# An antibody against the immunity protein Imm1, side chain by side chain

Let's begin with the surface our antibody covers on Imm1, an immunity protein from Gammaproteobacteria. It is mostly strands, with aromatic, small and charged side chains side by side, and a few loops complete it. All structures and binding effects here are computed rather than measured, so they may be mistaken.

Here is the target: MKLEAENSPVLIDVNQAQLVKVLKKLKSYGPSSYACITDDDGNYVQVAGGRFTCFIERYDAKSKALFRGYHSNSSTNFEDGSLLSFGAGRVQLKKDEWFNIDDVIEVFSRFNQNQPLPENIYWREVKILNQSDS

And here are the antibody's starting variable domains: VH: QVQLVQSGAEVKKPGSSVKVSCKASGGTSPYYSISWVRQAPGQGLEYLGEVFLMFESINYNKKFKGRVTITADKSTSTAYMELSSLRSEDTAVYYCARSDGPHFFPDGSFDYWGQGTMVTVSS VL: DVVMTQSPLSLPVTLGQPASISCRSSQSLLHSNGNTYLNWFQQRPGQSPRRLIYKVSNRDSGVPDRFSGSGSGTDFTLKISRVEAEDVGVYYCMQSLQRQRTFGQGTKLEIK

Numbering runs sequentially along each chain, without an antibody numbering scheme. We compare each mutant with the parent sequence, meaning the best design so far.

## The strands and the heavy-chain loops

We start in CDR-H3 with heavy-chain F104W. The phenylalanine lies against target Y34, Q46, V47, A48 and F55, and its backbone hydrogen-bonds to Q46. Predicted binding places this mutant level with the parent sequence, which we keep. Tryptophan reaches target F86 and hydrogen-bonds to E57, but gives up Y34 and the Q46 bond, so gains and losses may cancel.

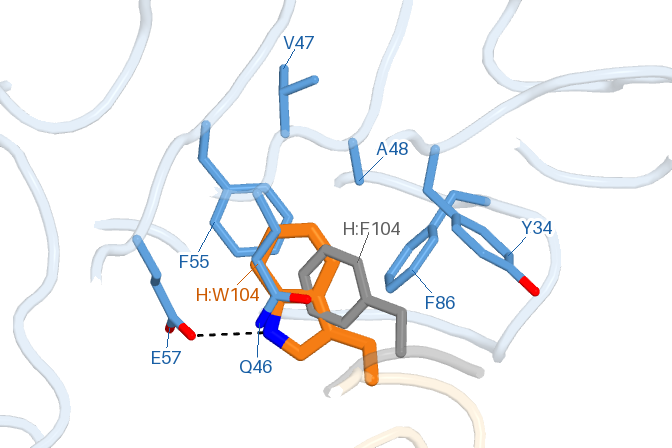
Heavy-chain F104W is shown with the old side chain gray, the new one orange, and target residues including Y34, Q46 and E57 blue. Only one of the repeated predictions is pictured each time, with dashes for its possible hydrogen bonds; the description keeps to bonds found in a majority of the models.

Next come heavy-chain F52Y and S57R in CDR-H2. Both original residues graze target A88, and the serine also grazes G89. With these changes, binding should stay about the same, so the parent sequence stands. Arginine hydrogen-bonds to the backbone of target G87 and A88, while tyrosine finds no lasting contact. Perhaps the new bonds merely replace bonds to water.

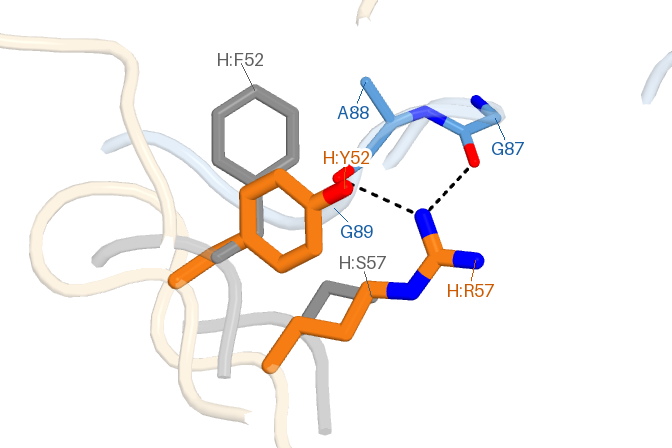
Heavy-chain F52Y and S57R appear with target G87, A88 and G89.

In CDR-H1, heavy-chain G27R replaces a glycine that just brushes target N130 and Q131. The affinity forecast is flat, and glycine stays. Arginine hydrogen-bonds to the backbone of target S63 and rests against K64, where neighboring positive charges may offset any benefit.

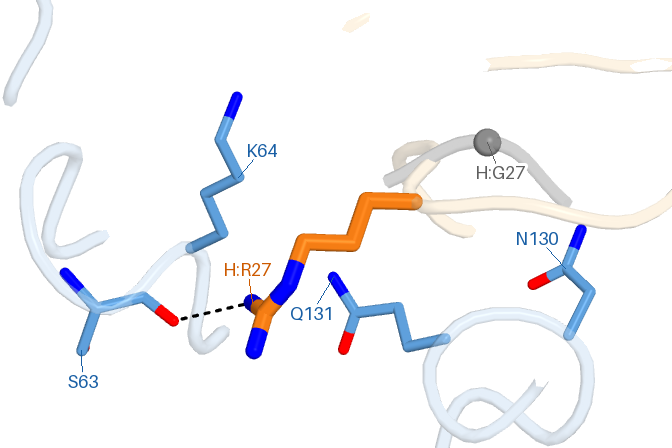
Heavy-chain G27R is drawn with target S63, K64, N130 and Q131.

Now take heavy-chain R98S and F105G in CDR-H3. The arginine hardly reaches target N130, whereas the phenylalanine covers E4, A5, Y34, A35 and C36. The prediction puts this pair below the parent sequence. Serine holds no contact, and glycine only skims target Y34. Stripping away the side chain at heavy-chain 105 is a plausible cause, though we cannot separate the changes.

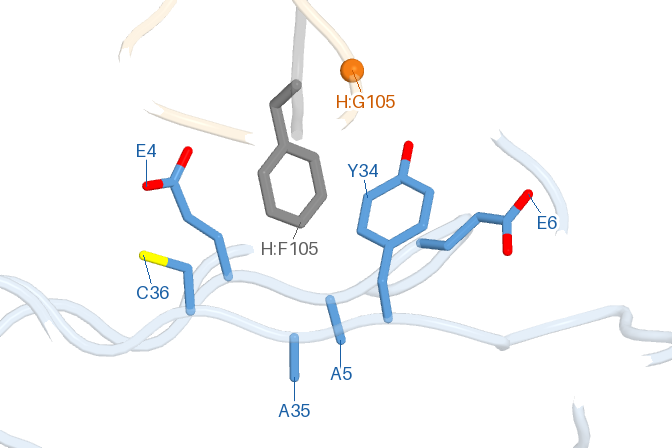
Heavy-chain F105G is shown near target E4, A5, Y34 and C36.

Heavy-chain H103R alters a CDR-H3 histidine seated against target C36 and Y44. When we apply it, binding should weaken. Arginine keeps target Y44 and forms a salt bridge with E4, but leaves C36 and approaches the positively charged K2. Its neighbor, heavy-chain F104, also loses target V47. Repulsion and a poorer fit probably outweigh the salt bridge.

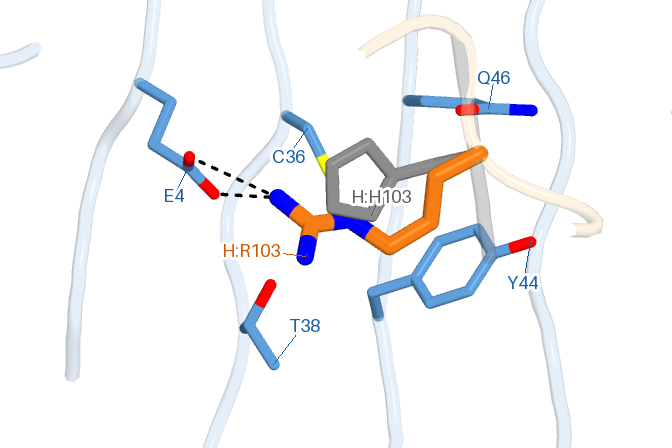
Heavy-chain H103R appears among target E4, C36, Y44 and Q46.

What about heavy-chain F104S? Recall that this ring spans target Y34, Q46, V47, A48 and F55. Predicted affinity drops steeply, and no reliable bound arrangement emerges, so we have no new contacts to inspect. Presumably a small, polar serine cannot bury the surface that either phenylalanine or tryptophan covers.

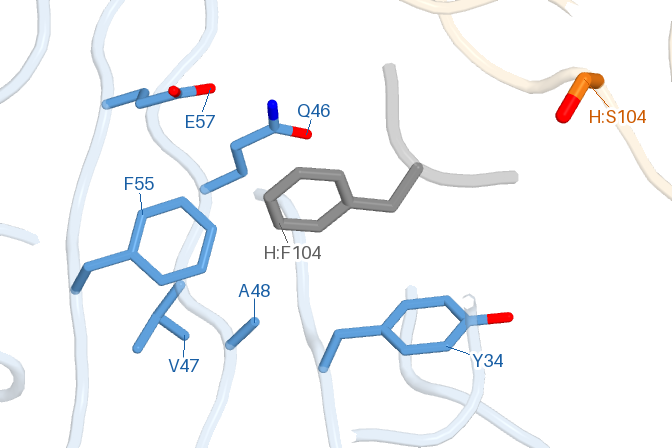
Heavy-chain F104S is laid onto the earlier design's pose, with target Y34, Q46, V47, A48 and F55.

## The light chain and the target's loops

Still working from the starting sequence, we pair heavy-chain P102V with light-chain N33I. The CDR-H3 proline hydrogen-bonds through its backbone to target Y44, and the CDR-L1 asparagine grazes S8, P9 and V10. Modelled binding ranks this mutant below the parent sequence. Valine keeps the bond and meets target Y44 and Y59, isoleucine meets V10, and heavy-chain P30 loses target I128. These contacts do not clearly explain the decline.

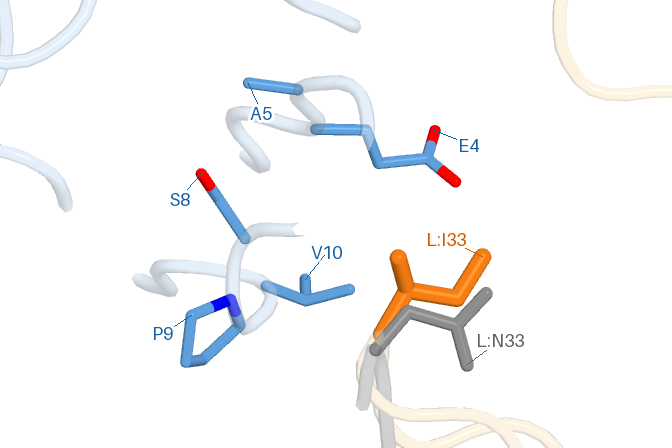
Light-chain N33I is shown beside target S8, P9 and V10.

Consider heavy-chain G26Q with light-chain S32I. The CDR-H1 glycine uses its backbone to hydrogen-bond with target N130, while the CDR-L1 serine lightly touches N7, S8 and P9. With both applied, binding should strengthen, and this becomes the parent sequence. Glutamine loses those bonds, but isoleucine settles against target N7, S8 and P9. Its larger, nonpolar side chain may cover that loop better, although this pair alone cannot assign the credit.

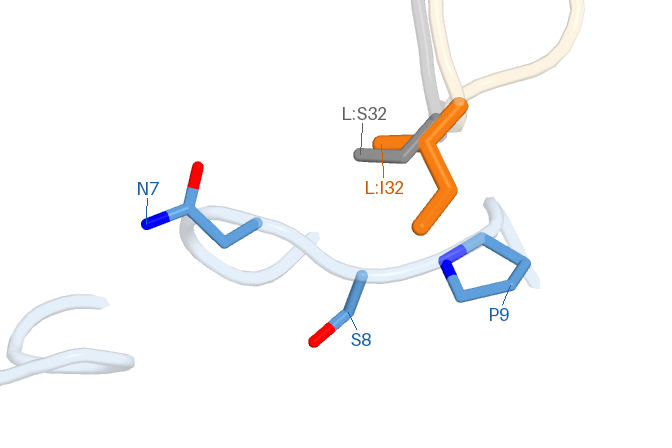
Light-chain S32I is drawn with target N7, S8 and P9.

On that background come heavy-chain Y32G and M54E. The CDR-H1 tyrosine hydrogen-bonds to target N130, and the CDR-H2 methionine skims R90. The affinity forecast points down. Glycine loses the contact, and glutamate, despite its complementary charge, still only skims target R90. The cost could come from the missing tyrosine, an unpaired charge, or both.

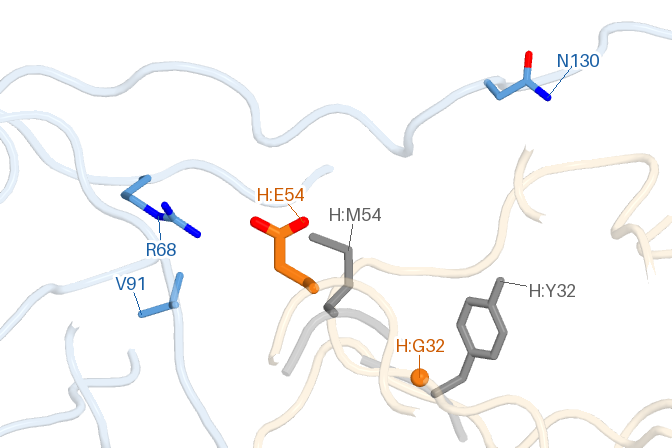
Heavy-chain Y32G and M54E appear with target R68, V91 and N130.

## CDR-H3 around target Y44

Heavy-chain H103W puts a larger ring where histidine meets target C36 and Y44. The calculation places it below the parent sequence. Tryptophan lies instead against target Q46, F55 and F86, hydrogen-bonding to Q46. Meanwhile, heavy-chain P102 and F104 lose their backbone bonds to the target, suggesting that the extra bulk unsettles the loop.

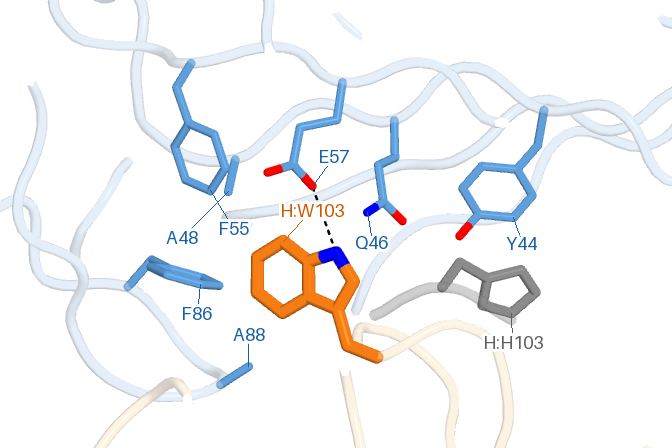
Heavy-chain H103W is shown among target Y44, Q46, F55 and F86.

Next, heavy-chain H103Y comes with light-chain N33Y. Again the histidine rests on target C36 and Y44, and the asparagine brushes S8, P9 and V10. With both tyrosines in place, binding should weaken greatly. The complex is too uncertain for us to read its contacts. Crowding is conceivable, but either change could be responsible.

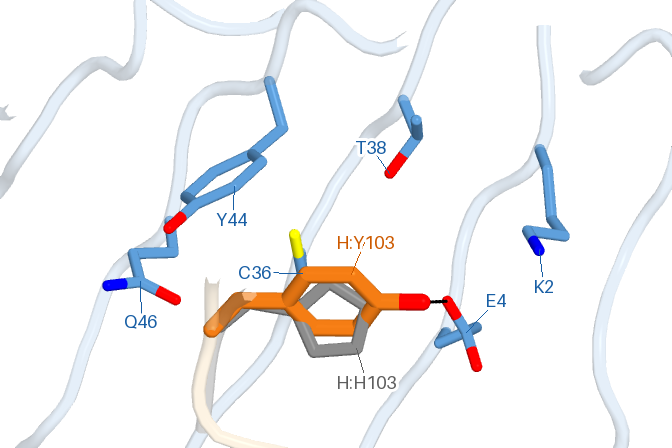
Heavy-chain H103Y is drawn with target E4, C36, Y44 and Q46.

Heavy-chain P102K replaces the proline whose backbone hydrogen-bonds to target Y44. Expected affinity holds steady, and we keep the parent sequence. Lysine makes the same bond, which suggests that this contact has no particular need for proline's ring.

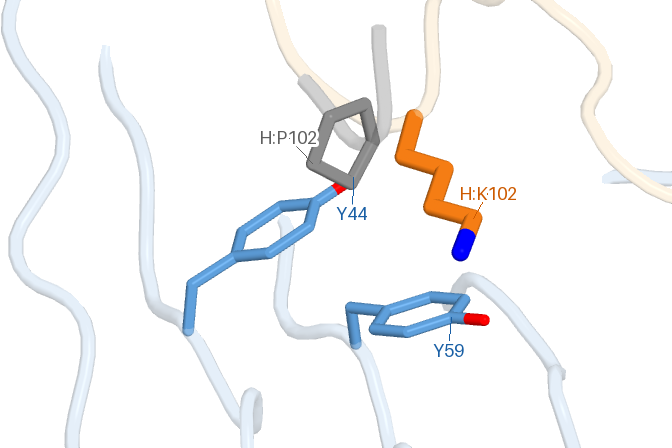
Heavy-chain P102K appears beside target Y44 and Y59.

## Around target R90, Y34 and N130

Now combine heavy-chain S29A and E56D. The CDR-H1 serine grazes target I128, and the CDR-H2 glutamate forms a salt bridge with R90. Predicted binding places this mutant above the parent sequence, so both changes carry forward. Alanine still only grazes target I128, and the shorter aspartate gives up the salt bridge. The contacts do not explain this gain or tell us which change supplies it.

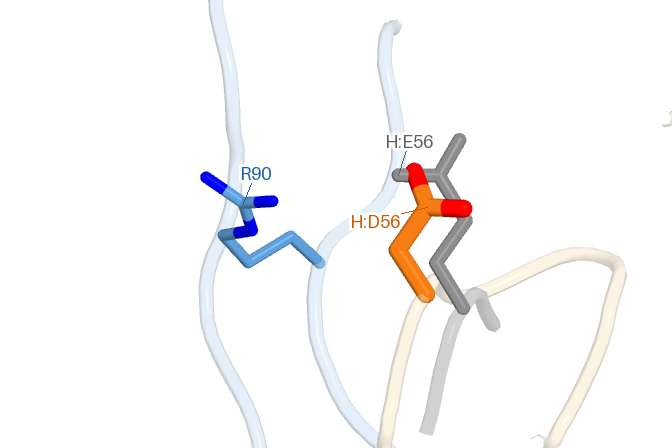
Heavy-chain E56D is shown with target R90.

Back in CDR-H3, we have heavy-chain H103F and F105Y. In the current parent sequence, the histidine contacts target C36 and Y44, and the phenylalanine contacts Y34. Once both are changed, binding should loosen. The new phenylalanine scarcely reaches target Q46, while the tyrosine shifts to E4. Both rings abandon the earlier partners, and either departure may be costly.

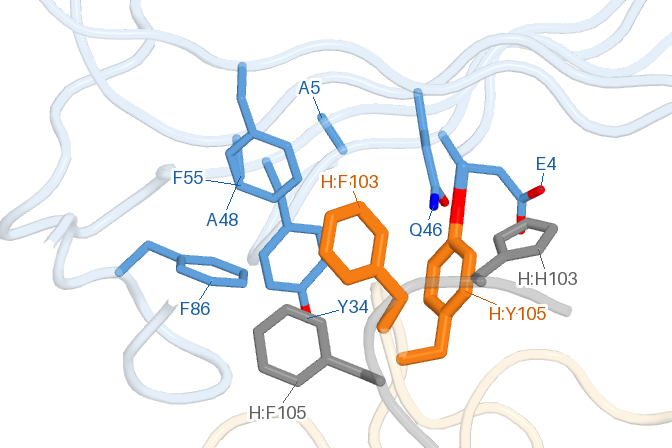
Heavy-chain H103F and F105Y appear with target E4, Y34 and Q46, with the old binder laid onto the new pose.

Heavy-chain F105T, on its own, replaces the ring lying against target Y34. The affinity forecast is about level, so phenylalanine stays. Threonine touches target Y34 and A88 and adds a hydrogen bond to Y34, while heavy-chain P30 loses target I128. A smaller side chain apparently suffices here if it still engages that tyrosine.

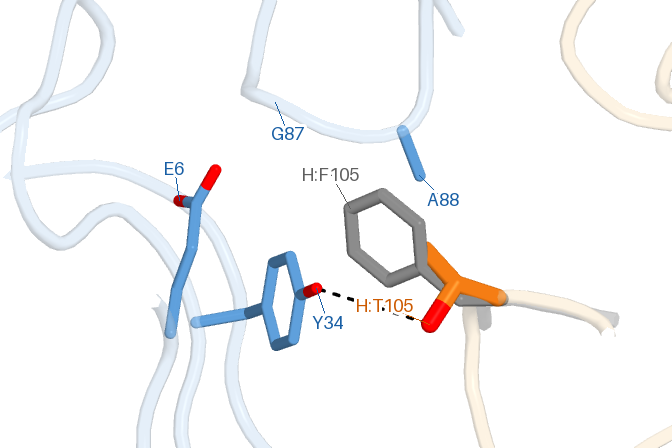
Heavy-chain F105T is drawn with target E6, Y34, G87 and A88.

Take heavy-chain P30A together with F104G. The CDR-H1 proline leans on target L66 and I128, and the phenylalanine nestles among Y34, Q46, V47, A48, F55 and F86. The prediction puts this mutant far below the parent sequence, with no dependable bound structure. Losing the ring is the likely cause, given what serine does at that position, though the proline change may contribute.

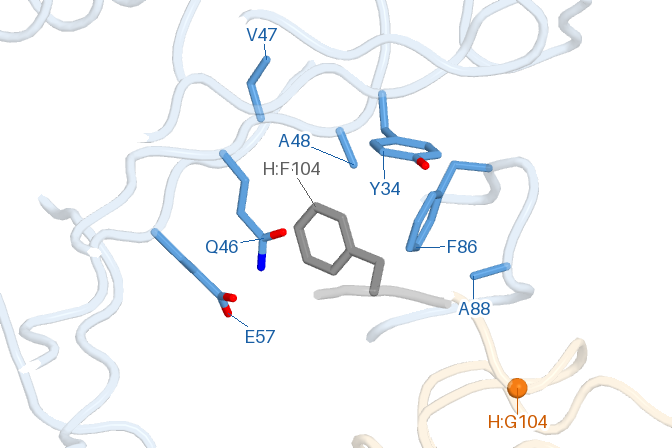
Heavy-chain F104G is laid onto the earlier design's pose, with target Y34, Q46, V47, A48 and F86.

Heavy-chain Q26G returns glycine to a CDR-H1 position where glutamine has no stable target contact. When we apply it, binding should strengthen, and we keep the change. Glycine only brushes target N130, but nearby heavy-chain T28 now rests on target K64. Glycine's backbone freedom may help the loop settle. This also suggests that light-chain S32I supplies the gain in the earlier pairing.

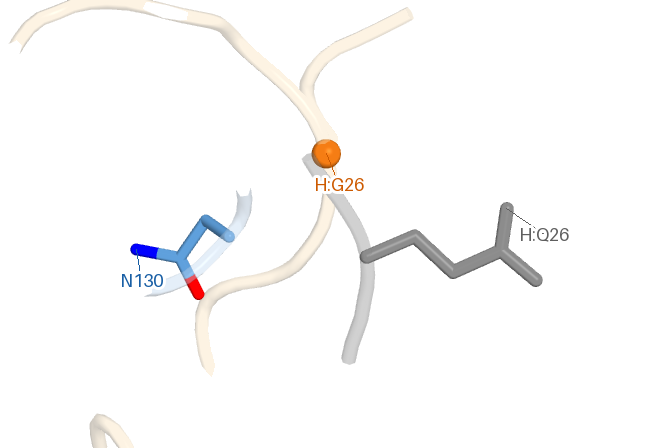
Heavy-chain Q26G is shown beside target N130.

## The whole interface

That mutant is the best of the series, with predicted binding far better than the start's and a confidently modelled interface. It differs from the start by heavy-chain S29A and E56D and light-chain S32I.

Here is its sequence: VH: QVQLVQSGAEVKKPGSSVKVSCKASGGTAPYYSISWVRQAPGQGLEYLGEVFLMFDSINYNKKFKGRVTITADKSTSTAYMELSSLRSEDTAVYYCARSDGPHFFPDGSFDYWGQGTMVTVSS VL: DVVMTQSPLSLPVTLGQPASISCRSSQSLLHINGNTYLNWFQQRPGQSPRRLIYKVSNRDSGVPDRFSGSGSGTDFTLKISRVEAEDVGVYYCMQSLQRQRTFGQGTKLEIK

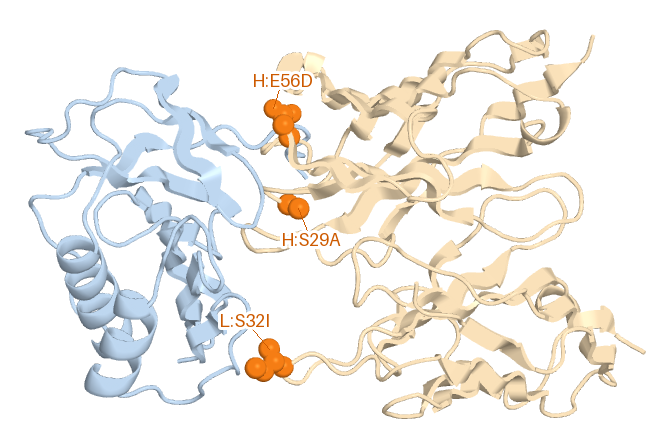
The whole final complex shows the target in pale blue and the binder in pale orange, with side chains that differ from the start as orange spheres.

So what does Imm1 want from a binder? The predictions favor a large aromatic at heavy-chain 104, phenylalanine or tryptophan, covering the target strands around Q46, V47, A48 and F55. At heavy-chain 103 they favor histidine against target C36 and Y44, since every mutant replacing it falls behind. Heavy-chain 105 appears to need a side chain that engages target Y34, and either phenylalanine or threonine serves.

Around that center, the favored design has a nonpolar isoleucine at light-chain 32 against target N7, S8 and P9, glycine at heavy-chain 26, and heavy-chain A29 and D56 as a pair. Heavy-chain F55 lies along the target from F86 to V91, and heavy-chain Y31 hydrogen-bonds to target E57, although no mutant tests either.

The predictions argue against a tiny residue at heavy-chain 104, and against extra bulk or a fixed positive charge at heavy-chain 103. They also caution against adding a salt bridge or hydrogen bond at the expense of CDR-H3's fit on the strands.